An exposed tryptophan, set in a loop beside several acidic residues, is the most distinctive feature of this binding site. The loop belongs to the XisI protein from Bacteroidota, and the sequence used here may be only one domain of it. Close by, a second loop and a helix add tyrosines, a phenylalanine, a methionine and more charge.

Target sequence: METVTEKTSRHQRIIVDYLKERSAIKHANLPDCENMLVADTENHHYQLLTTGWAPDRFIHSITFHLDIAPDGKIWIRANWTDTDIAQKLVERGVAKSDIVLGFYPDYMREESEYAVC

The binder was an antibody Fv, a heavy-chain and a light-chain variable domain. Numbering runs sequentially along each chain shown.

Starting antibody, heavy chain and light chain: VH: EVQLQQSGAELVRPGASVKLSCTTSGFGTLNFIIHWVKQRPEQGLEWIGRLPKIYGMKKYDPKFQGKATITVDTSSNTAYLHLSSLTSEDTAVYYCDGSDQSFTMSYWGPGTSVTVSS VL: DIVMTQSPSSLTVTTGEKVTMTCKSSQSLYSKSSGRNDLTWYQQKPGQSPKLLIYWASNRHSGVPDRFTGSGSGTDFTLSISGVQAEDLAVYYCQNSYGSIQTFGAGTKLELK

Predicted starting complex, target first:
Amino acid sequence: METVTEKTSRHQRIIVDYLKERSAIKHANLPDCENMLVADTENHHYQLLTTGWAPDRFIHSITFHLDIAPDGKIWIRANWTDTDIAQKLVERGVAKSDIVLGFYPDYMREESEYAVC
Amino acid sequence: EVQLQQSGAELVRPGASVKLSCTTSGFGTLNFIIHWVKQRPEQGLEWIGRLPKIYGMKKYDPKFQGKATITVDTSSNTAYLHLSSLTSEDTAVYYCDGSDQSFTMSYWGPGTSVTVSS
Amino acid sequence: DIVMTQSPSSLTVTTGEKVTMTCKSSQSLYSKSSGRNDLTWYQQKPGQSPKLLIYWASNRHSGVPDRFTGSGSGTDFTLSISGVQAEDLAVYYCQNSYGSIQTFGAGTKLELK
Repeated sequence: METVTEKTSRHQRIIVDYLKERSAIKHANLPDCENMLVADTENHHYQLLTTGWAPDRFIHSITFHLDIAPDGKIWIRANWTDTDIAQKLVERGVAKSDIVLGFYPDYMREESEYAVC
Repeated sequence: EVQLQQSGAELVRPGASVKLSCTTSGFGTLNFIIHWVKQRPEQGLEWIGRLPKIYGMKKYDPKFQGKATITVDTSSNTAYLHLSSLTSEDTAVYYCDGSDQSFTMSYWGPGTSVTVSS
Repeated sequence: DIVMTQSPSSLTVTTGEKVTMTCKSSQSLYSKSSGRNDLTWYQQKPGQSPKLLIYWASNRHSGVPDRFTGSGSGTDFTLSISGVQAEDLAVYYCQNSYGSIQTFGAGTKLELK
């Protein structure tokens, strides 16, 4: 039986591995930008951000923000991409009942196969 | 410069079906929810339903259940509204609206006129 | 379903006058989690698509003139236009953006004398 601590460690590894893979993807139209994983492994806040110069402006934006709650569930706080990150986590072994689409209101979460809270 | 482009006017017979398209551009990395809205001649707006681009959580107003089907092709950024078993009550302009989940941003297409004529 | 009731159905005013129109919902649109009222106002000028005017009951969308003011909470909402201008001729719709079914009111038509 998996403890909350074991679940949290497993979820952290999955999140960090995925975000590292994602950070390696280069955008041809943004050659002077880089993608960064920012991880607070103590309080379980994980972000992927893009920063640098585009041709006409400076960019500093968060593309993903995931938290691990004290119960070990993964809260997706932000997703500014067209990637279904929840499904990517499921493919990597996260149960749907351990994922919350935190950027949607409760009534939309109830319409999903993921956890409401 | 977010833009929504909608397919051209349709003249169709009663009992036929029609498939309307709404292509989005300029959203960048933003994910919007596509809503479909009906407006009969000289009438108000009626919400048909919505479909987020991802996560598959579509919803319809019950009065359009069985009449309308909303789909999306993420590779072409195109949403579709399929209307079946057309009657004169389906004669209307059909809008697509791209909005976030909190409606702090909302971008409307130009509308597609559907005329059902016997 | 949340029923949205707008009144009056039409208004005829002179340029420069203040107008007030109401939108009433059959249940509260106040979200405890966000502290906001999920009520949206749209403007539809003749022959045009609707445009976002007010979100969260009182927040003007970018580019909306200061003469437009949204107010209210819970079930009772008001849109006011101070100093109506010719370009404000339109139908104004409220929409429930709180519930799963995001219904519109029937609209208030603004006309000039």

The tryptophan is W80. In the starting model, heavy-chain T29 and L30 met it, while heavy-chain R50 formed a salt bridge with target E111 and heavy-chain Y55 lay among N79, D84, L101, F103 and Y104. The light chain mainly approached Y107, on the helix.

Each mutant below was compared with the reference, meaning the best design up to that point. The structures and outcomes are all computed, not measured, so experiments could tell a different story about binding.

## Trial 1: heavy-chain position 52 and light-chain position 97

This mutant combined P to A at position 52, in heavy-chain CDR-H2, with S to T at position 97, in light-chain CDR-L3. Neither original residue did much at the interface: P52 lay at the margin of Y104 and M108, and S97 made only slight contact with Y107.

The pair is predicted to bind better than the starting design, and it became the reference. A52 and T97 kept the same marginal contacts as their predecessors. The visible gain was elsewhere, where heavy-chain R50 now also packed against Y107. That may have contributed, but the model can't divide the credit between the two mutations.

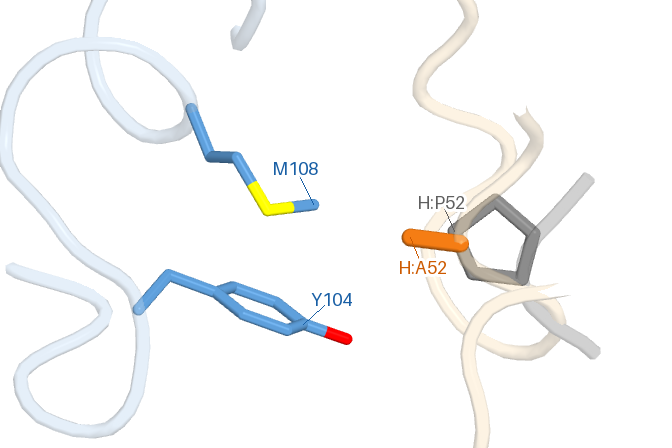
Heavy-chain P to A at position 52, near target Y104 and M108, with the old side chain in gray, the new one in orange and target residues in blue. Here and below, any dashes link polar atoms that lie close in one sampled model; the text goes by what most predictions agree on, which may be fewer bonds.

## Trial 2: heavy-chain position 29 and light-chain position 100

Here T became V at position 29 in heavy-chain CDR-H1, and S became R at position 100 in light-chain CDR-L3. The T29 side chain hydrogen-bonded to the backbone of W80 and rested against W80 and T81. S100 sat against Y107.

Together, these mutations are expected to hurt binding, so the reference was kept. Neither new side chain was placed reliably enough to read its contacts. One likely factor is that valine has no hydroxyl to replace threonine's hydrogen bond, though the much larger, charged arginine could equally be to blame.

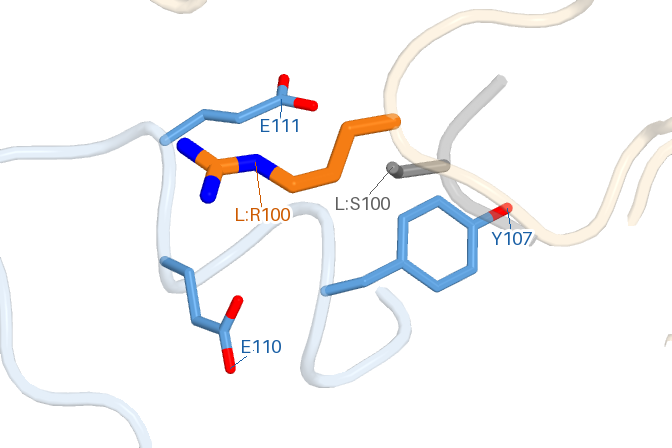
Light-chain S to R at position 100, shown with target Y107, E110 and E111.

## Trial 3: heavy-chain position 55

A single mutation changed Y to V at position 55, in CDR-H2. Y55 was a busy residue: it hydrogen-bonded to N79 and packed against D84, L101, F103 and Y104.

Despite that, the mutant comes out ahead in the prediction and became the reference. V55 kept only the packing against Y104, and neighboring heavy-chain M57 lost its contact with L101. The contacts alone don't explain the gain, since the model shows fewer of them. What the result does suggest is that the large aromatic ring and its hydrogen bond were not essential here.

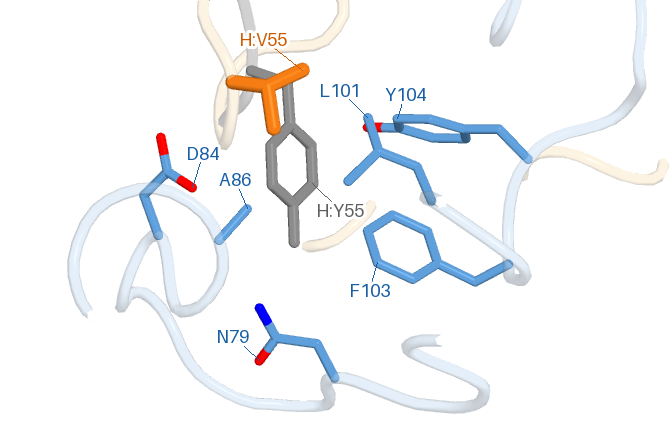
Heavy-chain Y to V at position 55, shown with target N79, D84, A86, L101, F103 and Y104.

## Trial 4: heavy-chain positions 55 and 57

Two lysines entered CDR-H2 at once, V to K at position 55 and M to K at position 57. V55 packed against Y104, while M57 lay against Y104, M108 and S112.

This mutant is predicted to destabilize the complex, by a large margin, and the reference stood. The model could not settle on a dependable position for either lysine. A plausible reason is that long, charged side chains replaced two nonpolar ones that had been resting on the tyrosine. Which lysine did more harm is unknown.

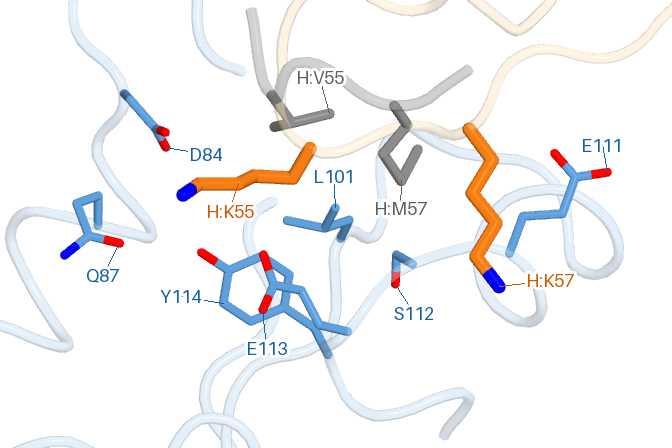
Heavy-chain V to K at position 55 and M to K at position 57, shown with target D84, Q87, L101, E111, S112, E113 and Y114.

## Trial 5: light-chain position 99

The mutation was G to T at position 99, in CDR-L3. With no side chain beyond a hydrogen, G99 made only fleeting contact with Y107.

The change is predicted to boost binding, and the mutant became the reference. T99 had the same slight contact with Y107 as glycine did, so the interface offers no clear explanation. Threonine generally leaves a loop less flexible than glycine does, which may be relevant here.

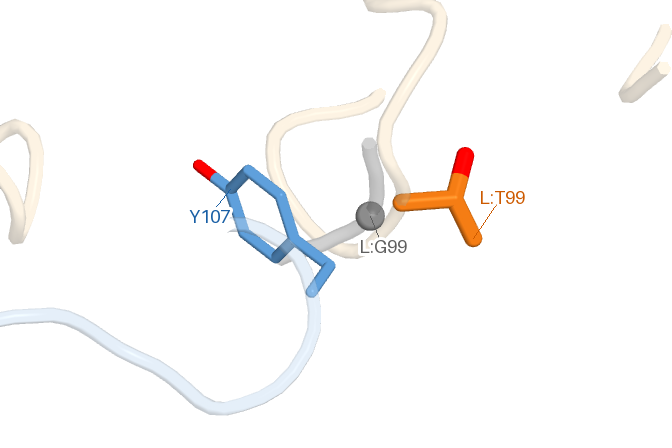
Light-chain G to T at position 99, shown with target Y107.

## Trial 6: heavy-chain positions 54 and 57, light-chain position 33

Three mutations came together: I to L at position 54 and M to I at position 57, both in heavy-chain CDR-H2, and S to K at position 33 in light-chain CDR-L1. I54 packed against D82. M57 touched Y104, M108 and S112. S33 had no lasting contact with the target.

The trio is expected to help, and it was carried forward as the reference. L54 reached N79 and F103 as well as D82, and I57 exchanged M108 for E111 while keeping Y104 and S112. K33 formed a salt bridge with D106, although it also sat near the like-charged R109. Elsewhere, heavy-chain V55 gained packing against L101, and the T29 side chain's hydrogen bond to the W80 backbone appeared again. The new charge pairing is an attractive explanation, but this trial does not separate it from the two heavy-chain mutations.

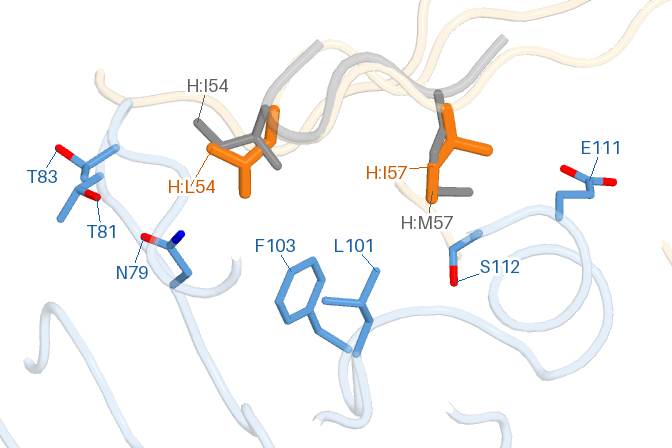
Heavy-chain I to L at position 54 and M to I at position 57, shown with target N79, T81, T83, L101, F103, E111 and S112.

## Trial 7: heavy-chain position 29 and light-chain position 100

Position 29 again went from T to V, this time alongside S to T at light-chain position 100. T29 held its side-chain hydrogen bond to the W80 backbone. S100 packed against Y107 and hydrogen-bonded to E111.

The mutant falls far behind in the prediction, leaving the reference unchanged. V29 had no steady contact with the target, and T100 kept Y107 but not the hydrogen bond to E111. The loss of polar contacts probably mattered, yet with both positions altered, neither can be held solely responsible.

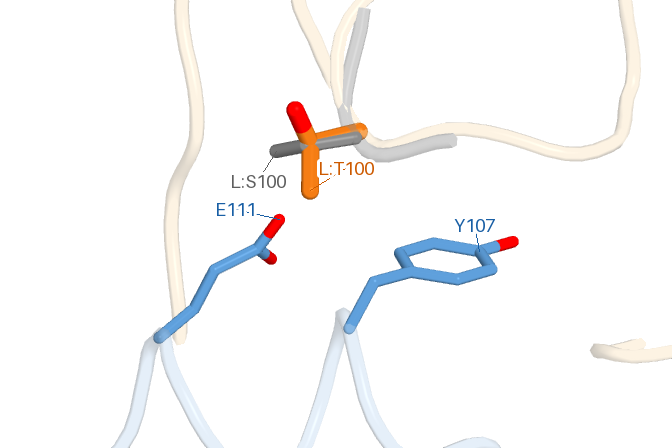
Light-chain S to T at position 100, shown with target Y107 and E111.

## Trial 8: light-chain positions 98 and 102

Both mutations fell in CDR-L3: Y to G at position 98 and Q to H at position 102. Y98 only grazed Y107, despite its size, whereas Q102 hydrogen-bonded to that same tyrosine.

The double mutant is predicted to stabilize the complex, and it became the reference. G98 still made slight contact with Y107. H102 gave up the hydrogen bond and packed against the tyrosine instead, while light-chain S100 lost its hydrogen bond to E111. Histidine's aromatic ring is a reasonable partner for a tyrosine, which may have helped, but the two mutations were not tested apart.

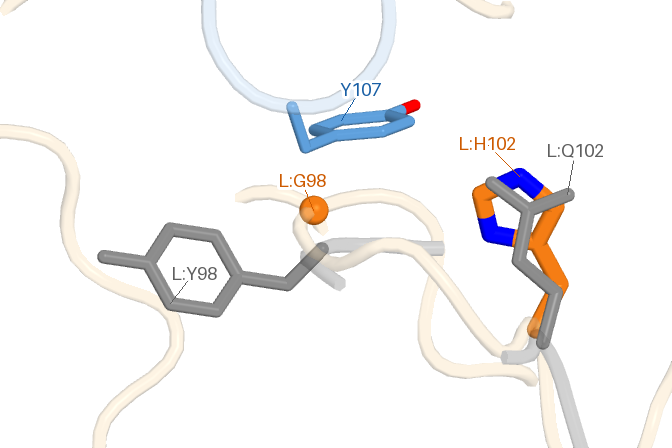
Light-chain Q to H at position 102 and Y to G at position 98, shown with target Y107.

## Trial 9: heavy-chain position 57

I went back to M at position 57, in CDR-H2. I57 packed against Y104, E111 and S112.

Predicted binding was about the same, so the reference stayed. M57 regained M108 and lost E111, with Y104 and S112 kept, while light-chain S100 no longer packed against Y107. Both side chains are nonpolar and of moderate size, which probably explains why they were interchangeable.

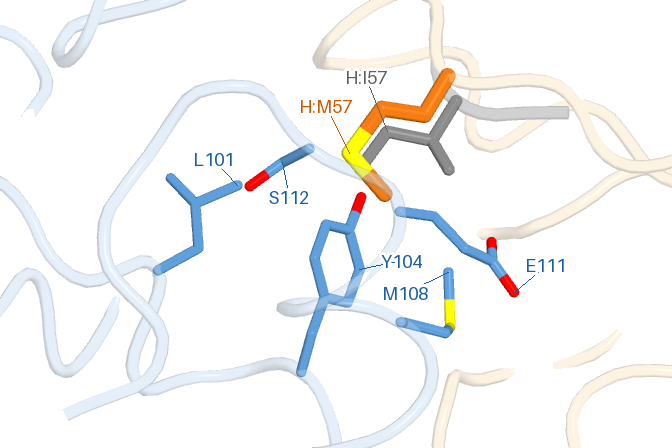
Heavy-chain I to M at position 57, shown with target L101, Y104, M108, E111 and S112.

## Trial 10: light-chain position 32

This mutation was K to S at position 32 in CDR-L1, next to K33. K32 had no steady contact with the target.

The prediction shows essentially no change, and the reference was retained. S32 made no steady contact either, which fits a position that plays little direct part in the interface.

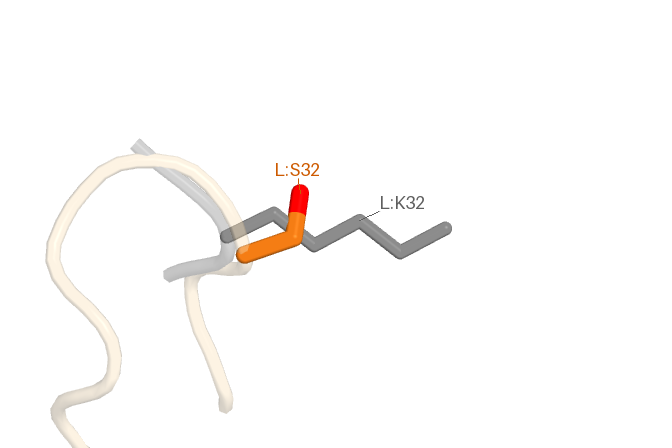
Light-chain K to S at position 32, where no target residue is close enough to be drawn.

## Trial 11: heavy-chain position 58 and light-chain position 61

K became L at position 58 in heavy-chain CDR-H2, and H became Y at position 61 in light-chain CDR-L2. K58 was only marginally in contact with E111, and H61 had no steady contact.

The mutant is predicted to bind about as well as the reference, which was kept. L58 stayed at the edge of E111, and Y61 remained without a steady partner. With so little contact before or after, a neutral result is unsurprising.

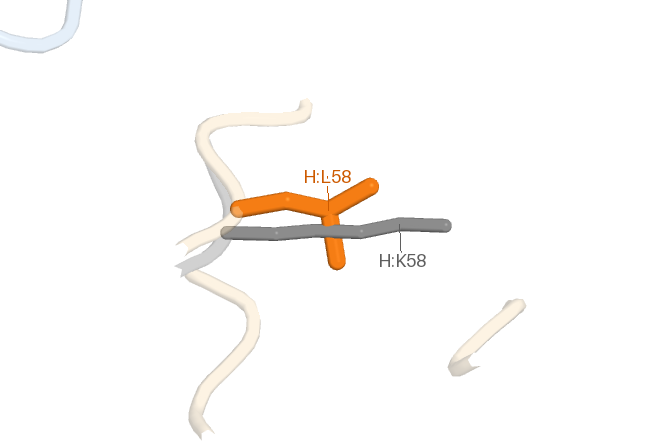
Heavy-chain K to L at position 58, where no target residue is close enough to be drawn.

## Trial 12: heavy-chain position 101

Q to V at position 101 altered CDR-H3. The Q101 side chain hydrogen-bonded to the backbone of F103 and packed against Y104.

Little difference is expected in binding, and the reference held. V101 lost the hydrogen bond but still packed against Y104. That shared packing may be enough to make the two residues roughly equivalent.

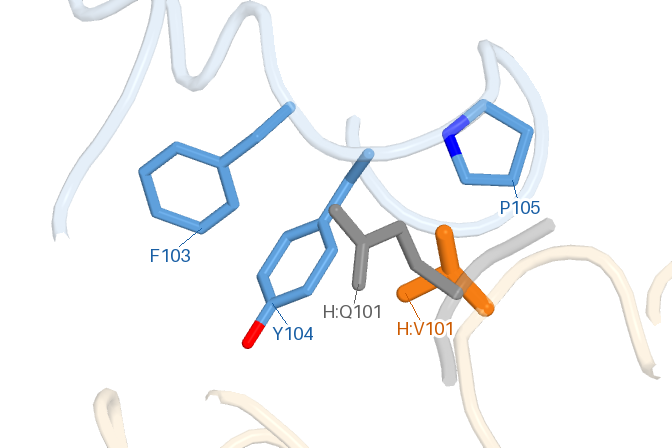
Heavy-chain Q to V at position 101, shown with target F103, Y104 and P105.

## Trial 13: light-chain position 99

T became S at position 99 in CDR-L3, where threonine had only slight contact with Y107.

The two come out level in the prediction, so the reference stayed in place. S99 made the same slight contact. Serine and threonine are both small and carry a hydroxyl, so the extra methyl group seems to matter little.

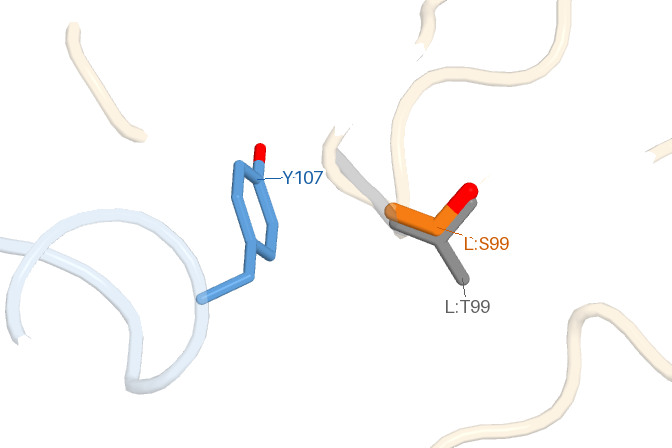
Light-chain T to S at position 99, shown with target Y107.

## Trial 14: heavy-chain position 31

The mutation was N to Q at position 31 in CDR-H1. N31's side chain hydrogen-bonded to the backbone of N79.

Predicted binding was again much the same, and the reference was not replaced. Q31 kept that bond, added one to the backbone of T81 and packed against N79. The extra contacts brought no predicted gain, perhaps because both residues offer the same amide group.

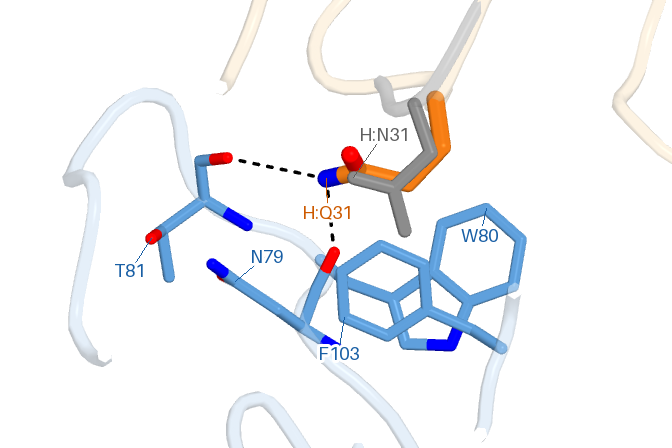
Heavy-chain N to Q at position 31, shown with target N79, W80, T81 and F103.

## The best design

The overall best was the mutant from trial 8, which is predicted to bind far better than the starting antibody. It carries every mutation from trials 1, 3, 5, 6 and 8, and its interface was modelled with confidence.

Best antibody, heavy chain and light chain: VH: EVQLQQSGAELVRPGASVKLSCTTSGFGTLNFIIHWVKQRPEQGLEWIGRLAKLVGIKKYDPKFQGKATITVDTSSNTAYLHLSSLTSEDTAVYYCDGSDQSFTMSYWGPGTSVTVSS VL: DIVMTQSPSSLTVTTGEKVTMTCKSSQSLYSKKSGRNDLTWYQQKPGQSPKLLIYWASNRHSGVPDRFTGSGSGTDFTLSISGVQAEDLAVYYCQNTGTSIHTFGAGTKLELK

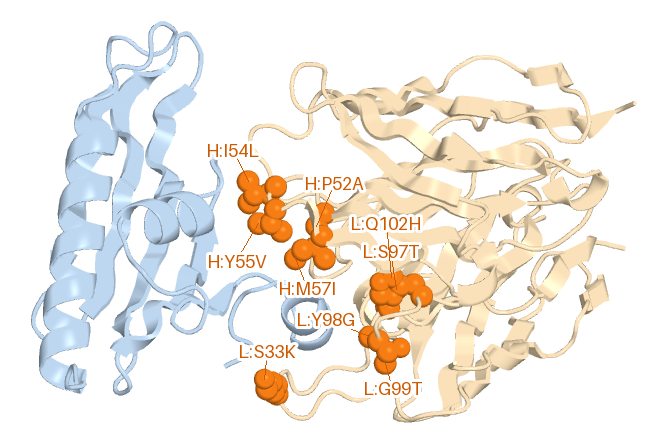
The whole final complex, with the target in pale blue, the binder in pale orange and the side chains that differ from the start as orange spheres.

## What this target wants from a binder

Around W80, the predictions favor a small polar residue at heavy-chain position 29. Both mutants with valine there fared worse, although light-chain position 100 changed each time. Serine is therefore the cautious choice at position 100, beside Y107 and E111. At heavy-chain position 31, asparagine and glutamine both suit the backbone of N79.

Against Y104, the predictions favor modest nonpolar side chains in CDR-H2: valine over tyrosine at position 55, and either isoleucine or methionine at 57. Avoid putting lysine at both. Leucine at 54 is promising but was never tested alone. Position 101 in CDR-H3 accepts glutamine or valine.

Charge is best placed opposite charge. Heavy-chain R50 sits in a salt bridge with E111, though it was never mutated, and light-chain K33 pairs with D106, with its separate benefit still unproven. For Y107, histidine at light-chain position 102 looks favorable, again with some doubt because position 98 changed alongside it. At light-chain position 99, threonine is favored over glycine, and serine does about as well.